A nanobody against a Vagococcus SCP2 domain-containing protein

The surface that this nanobody covered on an SCP2 domain-containing protein from Vagococcus was largely helical, with aromatic and aliphatic side chains lying among acidic ones. All structures and binding outcomes described here were computed, not measured.

Target sequence: MLEERRKAEMISHELLRYFFTQRTKGIQMSIVFEDNQFVVTVQGEMANSPQDLEDFTWLLSVERDPDLDEYAEGLVGTHHEAEDFALLGIMTDKAEVDFTEGKLTVKLYRAFLFQK

Starting nanobody: EVQLVESGGGLVQAGESLRLSCAASGSLSEYSLIGWYRQPPGKQREGVAAIIFQIVPLYAESVKGRFAISKANAKNTVYLQMNSLRPEDTAVYYCKVNLQGVSYWGQGTQVTVSS

Predicted starting complex, target first:
Amino acid sequence: MLEERRKAEMISHELLRYFFTQRTKGIQMSIVFEDNQFVVTVQGEMANSPQDLEDFTWLLSVERDPDLDEYAEGLVGTHHEAEDFALLGIMTDKAEVDFTEGKLTVKLYRAFLFQK
Amino acid sequence: EVQLVESGGGLVQAGESLRLSCAASGSLSEYSLIGWYRQPPGKQREGVAAIIFQIVPLYAESVKGRFAISKANAKNTVYLQMNSLRPEDTAVYYCKVNLQGVSYWGQGTQVTVSS
């Protein structure tokens, strides 16, 4: 559980960096620990959809690979580049990206692997 | 600065294969992203396949199982094997690399798939 809290902190930090690169009026974030997963949600209001949103969404769609958790963790935040979002994909089971009526919402889901 | 030269495009019929090549002027091991993008007629450029941080492959859903990205570090060359081609794969295909936060693009190679 302490390891999963550390991962939630790292994942939320990198996701916030994306929102800070956008012209947002405000950012709302939640981190919810459920019985078998945690969910990070970030929302921000902005006038227009980010120009790089399709690329961001594609990078997040990298499939999770638990064998690469430590590899991804060691690289997150070291480059501050678009590729860092693929590292989030490696560490998460599902990403939901929605831009509707001036609000960008990103949700990242990570299941606990208790047998490890 | 990185220079990228694509080759291997052409006109083919649906169901056929093509292999694209991209020769890079620098060492492939220096790039945080090595990838292929395409621009279909009248549409925005979209990602097709990439190798991220040298080891993590990423594909567009529409090409999974049909396309394969690979690289030969000794030749500084990136490849895109395109199998079971469809008319909707018609586009200009671009090679891209990222080096130290900067994106470099090739000039593009045309792929046309007729029915």
């Amino acid at each position: 559980m302490l390891e999963e809290r550390r991962k939630a902190e790292m994942i939320s930090h990198e996701l916030l960096r994306y929102f800070f690169t956008q012209r947002t009026k405000g950012i709302q974030m939640s981190i919810v620990f459920e019985d078998n997963q945690f969910v990070v949600t970030v929302q921000g209001e902005m006038a227009n959809s980010p120009q790089d949103l399709e690329d961001f969404t594609w990078l997040l769609s990298v499939e999770r690979d638990p064998d690469l958790d430590e590899y991804a963790e060691g690289l997150v935040g070291t480059h501050h580049e678009a590729e860092d979002f693929a590292l989030l994909g490696i560490m998460t089971d599902k990403a939901e990206v929605d831009f509707t009526e001036g609000k960008l919402t990103v949700k990242l889901y990570r299941a606990f692997l208790f047998q490890k | 600065e990185v220079q990228l030269v694509e080759s291997g495009g052409g006109l083919v019929q649906a169901g056929e294969s093509l292999r694209l090549s991209c020769a890079a002027s620098g060492s492939l091991s220096e790039y945080s992203l090595i990838g292929w993008y395409r621009q279909p007629p009248g549409k925005q450029r979209e990602g097709v396949a990439a190798i991220i941080f040298q080891i993590v492959p990423l594909y567009a859903e529409s090409v999974k199982g049909r396309f394969a990205i690979s690289k030969a570090n000794a030749k500084n060359t990136v490849y895109l094997q395109m199998n079971s081609l469809r008319p909707e794969d018609t586009a200009v295909y671009y090679c891209k690399v990222n080096l130290q936060g900067v994106s470099y693009w090739g000039q593009g190679t045309q792929v046309t798939v007729s029915s």

Residues are numbered sequentially along each chain, not by an antibody scheme. At the start, the binder's CDR2 supplied most of the nonpolar contacts, while its S32 in CDR1 and N98 in CDR3 hydrogen-bonded to target E83. Each mutant was made from the current lead, the best design to that point.

For the F53H/I55A/Y59D/N98S mutant, binding was expected to be weaker than the starting design's. Binder F53 had lain against target Y71, L75, H79, E83 and L87, and binder I55 against Y71. Lost hydrophobic surface may have mattered, but the mutant could not be placed reliably and no single mutation could be blamed.

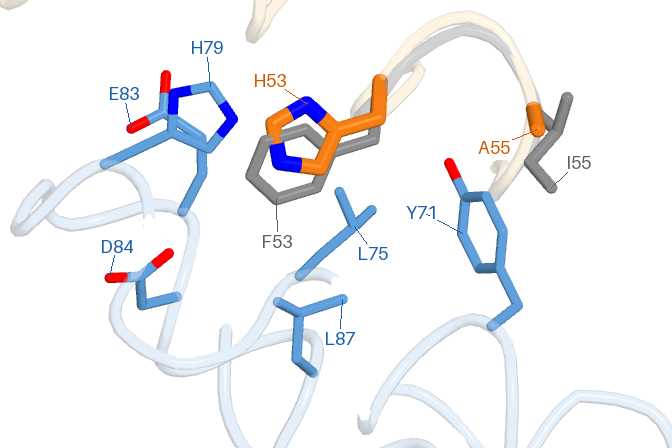
F53H and I55A overlaid on the earlier pose, with old side chains gray, new ones orange and target residues, including Y71, L75 and L87, blue. Dashes in these pictures mark polar contacts in a single prediction; the text counts only contacts that most of the models share.

With L58F, predicted binding went down. The leucine, in CDR2, had rested against target W58, L59 and V62. The mutant had no dependable pose, but hydrophobicity alone seemed insufficient here.

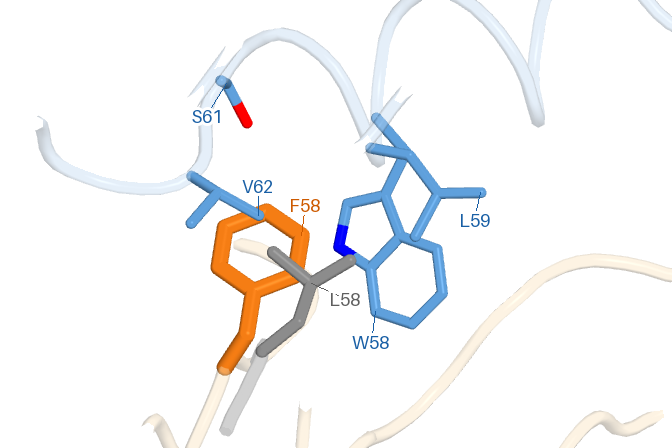
L58F beside target W58, L59, S61 and V62.

Modelled with the target, I52R/L58I/Y59D/N98K appeared a far weaker binder. Binder I52 had touched target A86, and the backbone of binder Y59 had hydrogen-bonded to target W58. The added charges may have been hard to accommodate, though no credible complex emerged to show this.

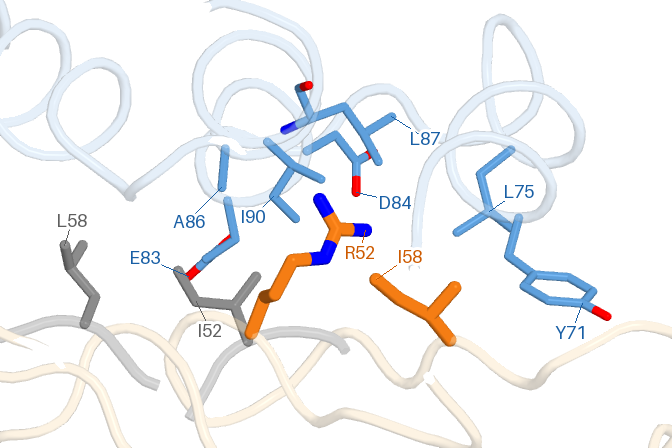
I52R and L58I, with target E83, A86, L87 and I90.

L58E was likely very detrimental to binding. Its geometry was uncertain, but a carboxylate replacing leucine against target W58, L59 and V62 would presumably have shed water with no positive partner in return.

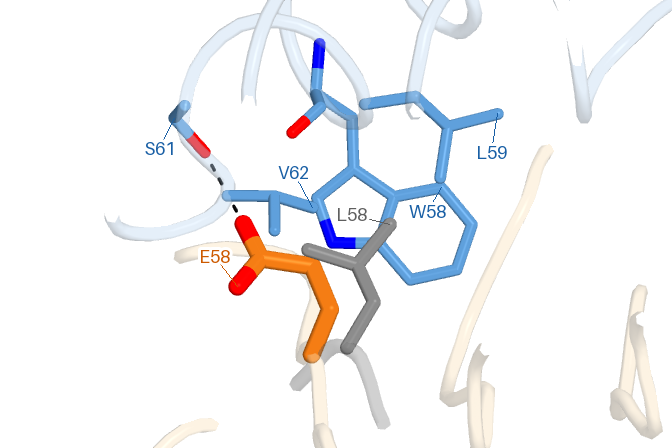
L58E near target W58, L59, S61 and V62.

The L58N mutant's predicted affinity sank below the current lead's. No clear pose was found; the short amide may have given up leucine's packing without reaching a hydrogen-bond partner.

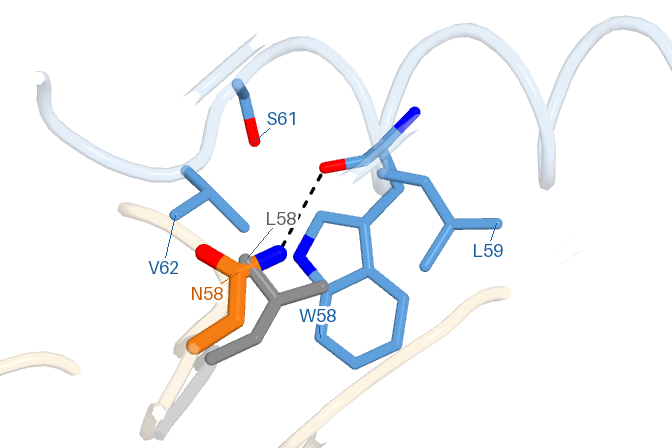
L58N with target W58, L59, S61 and V62.

Introduced into CDR1, L33F improved the computed affinity, and the mutant became the current lead. Leucine had only grazed target E83, whereas phenylalanine lay against it. The broader ring probably filled space that had been left open.

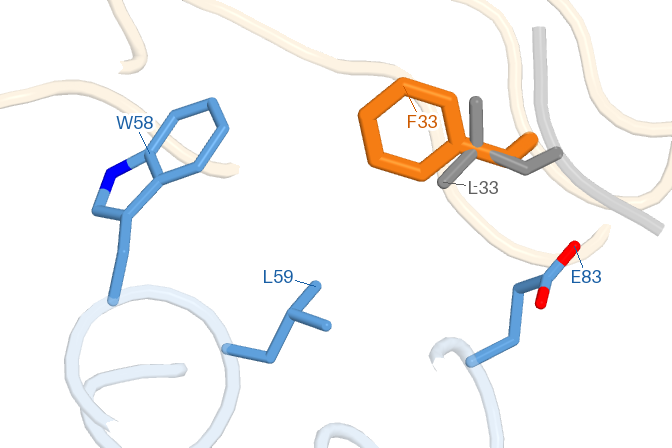
L33F beside target W58, L59 and E83.

For L58W, binding was expected to be far weaker than that of the new lead. The mutant had no reliable placement, and the indole was perhaps too bulky for leucine's site against target W58, L59 and V62.

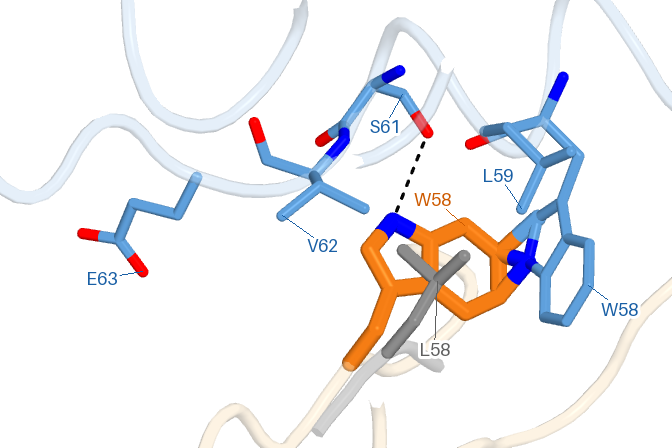
L58W near target W58, L59, V62 and E63.

With K96Y in CDR3, modelled binding fell. Neither residue touched the target consistently, so any effect was probably indirect. Binder F33 shifted from target E83 to L59, while binder I52 and I55 lost contacts with target E83 and Y71, respectively.

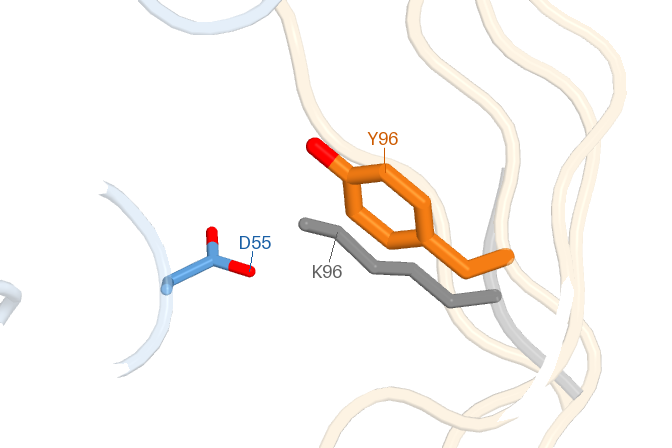
K96Y shown with target D55.

In the modelled complex, L58H appeared a stronger binder, and the mutation was carried forward with L33F. Histidine kept leucine's packing against target W58 and V62, exchanged L59 for S61, and added hydrogen bonds to S61 and W58, including the latter's backbone. A compact polar ring apparently combined fit and hydrogen bonding as the earlier replacements had not. The predicted gain came despite binder I52, I55 and V56 loosening from target E83, Y71 and I90, respectively.

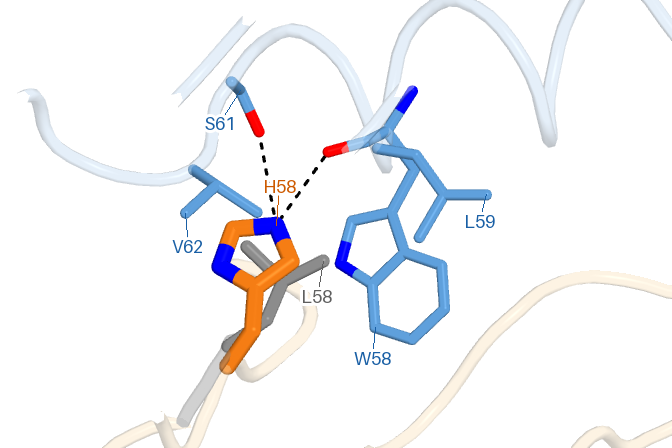
L58H beside target W58, L59, S61 and V62.

A50W was predicted to be severely detrimental to binding. This CDR2 alanine had just brushed target W58. The mutant found no convincing pose, plausibly because there was no room for a large ring.

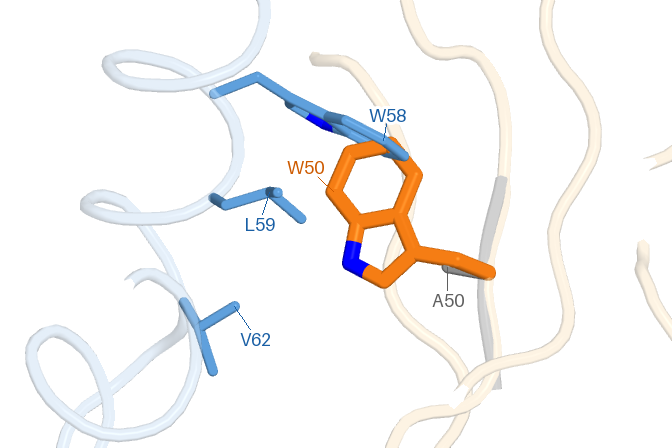
A50W overlaid on the earlier pose, with target W58, L59 and V62.

The computed affinity of F33S/I52L/I55F/G101L dropped far below the current lead's. Binder S33 kept target E83 but lost L59, which F33 had also reached in this lead. Binder residue 52 moved from target A86 to L59, F55 only skimmed target Y71, and L101 gained target H80. In the framework, Y37 lost a hydrogen bond to target D55. The new packing apparently could not offset the losses.

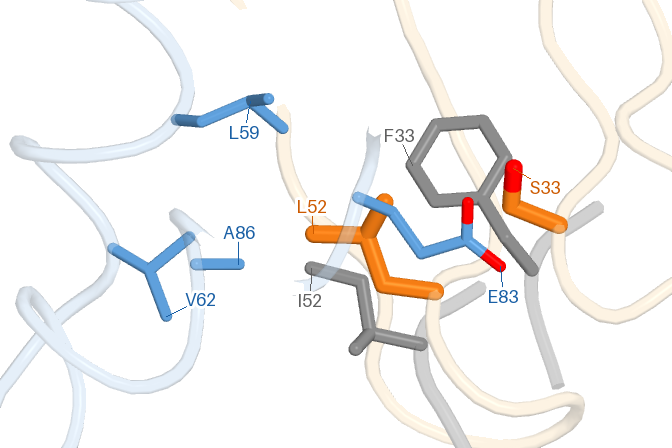
F33S and I52L with target L59, V62, E83 and A86.

Introduced together, F33L/F53K/V56I/N98S badly compromised predicted affinity. Binder K53 formed salt bridges with target E81 and D84 and a backbone hydrogen bond to Y71, but lacked phenylalanine's packing against Y71 and L75. Binder L33 lost target L59, I56 reached target I90, and S98 still bonded to target E83. The ion pairs may not have repaid the cost of partly burying a charge, although no mutation was isolated.

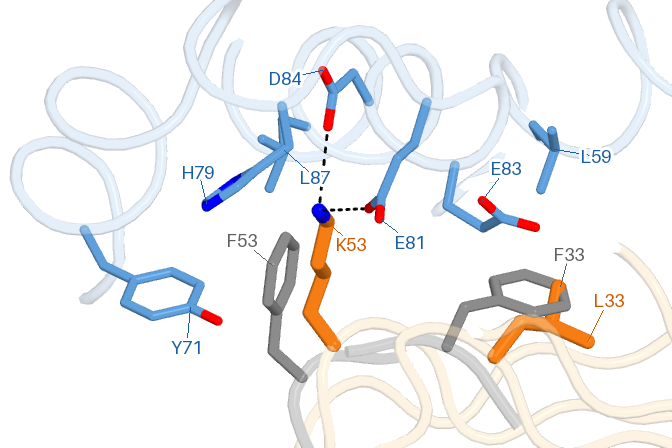
F53K and F33L with target L59, Y71, E81, E83 and D84.

For I52K, much weaker binding was expected. Isoleucine had sat against the methyl group of target A86, probably a poor setting for a charge, and the mutant gave no trustworthy complex.

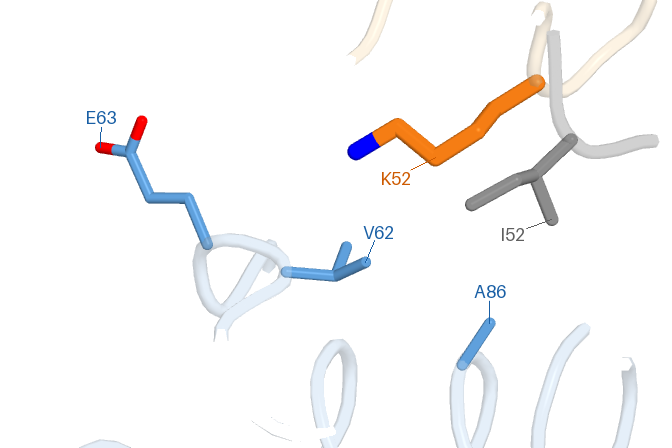
I52K overlaid on the earlier pose, with target V62, E63 and A86.

With N98G, predicted binding stayed about level, and the current lead was retained. Glycine gave up asparagine's hydrogen bond to target E83 and nearly all its packing, suggesting that these contacts contributed little overall.

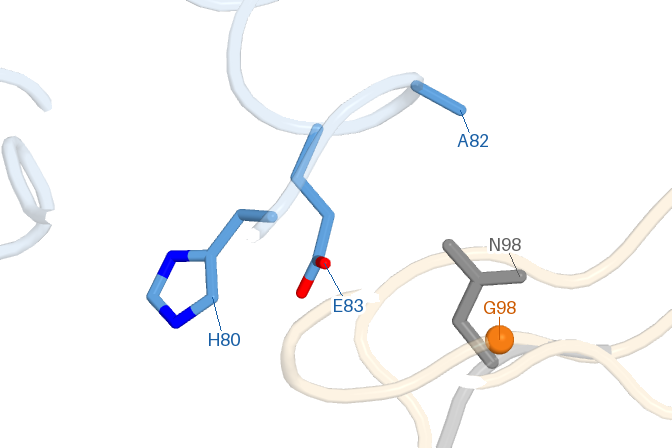
N98G near target H80, A82 and E83.

As modelled, I52N seemed a far weaker binder. Its placement was unresolved, but since asparagine is neutral, the result pointed to a need for nonpolar bulk against target A86, beyond simply avoiding charge.

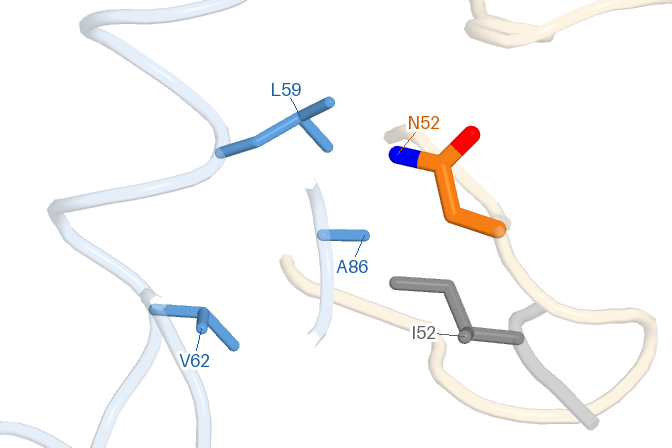
I52N beside target L59, V62 and A86.

F53L/V56I/P57T/S103A was likely beneficial for binding, and was kept. Binder L53 held on to target E83 and L87 while releasing Y71 and L75. The larger I56 packed against target V62 and I90, where valine had made only glancing contact with V62 and L68. Binder I52 and I55 regained target E83 and Y71, respectively, and binder positions 57 and 103 had no lasting contacts before or after. CDR2 may have settled more evenly, but the credit belonged to the set.

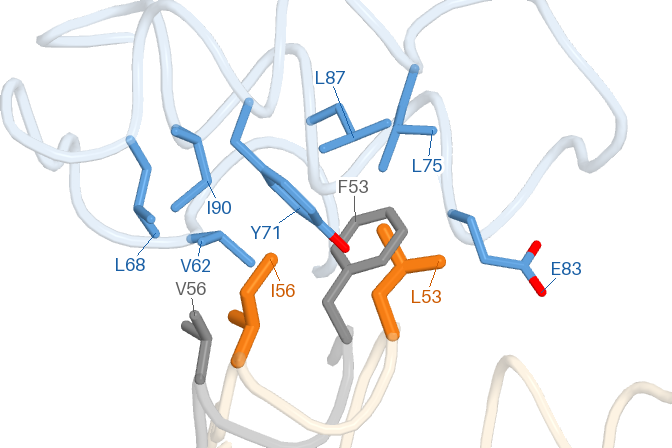
F53L and V56I with target V62, Y71, E83, L87 and I90.

This mutant, L33F/F53L/V56I/P57T/L58H/S103A relative to the start, was the best design overall. It was predicted to bind far better than the starting nanobody, through a confidently modelled interface.

Final nanobody: EVQLVESGGGLVQAGESLRLSCAASGSLSEYSFIGWYRQPPGKQREGVAAIILQIITHYAESVKGRFAISKANAKNTVYLQMNSLRPEDTAVYYCKVNLQGVAYWGQGTQVTVSS

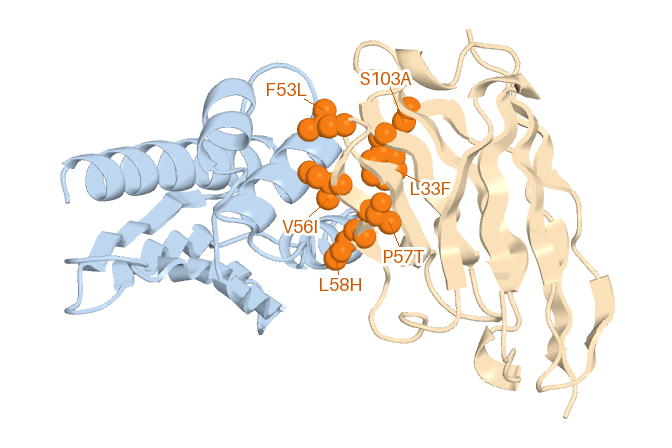
The whole final complex, with the target pale blue, the binder pale orange and side chains that differ from the start as orange spheres.

The predictions favored a binder with a nonpolar CDR2 face: I52 against target E83 and A86, L53 against E83 and L87, I55 against L68 and Y71, and I56 against V62 and I90. At binder position 58 they favored histidine, which both packed and hydrogen-bonded at target W58 and S61. At position 33 they preferred phenylalanine, although its partner varied and was finally target A82. Hydrogen bonds from binder S32 to target E83, Y37 to target D55 and the Y59 backbone to target W58 completed the interface, while that from binder N98 seemed dispensable.

The predictions disfavored polar or charged residues at binder position 52, tryptophan at 50, tyrosine at 96, and phenylalanine, tryptophan, glutamate or asparagine at 58. Histidine and lysine at 53 were suspect too, though tried only in combinations. Overall, they favored closely fitted packing, with polar groups where these could add hydrogen bonds without giving up that fit.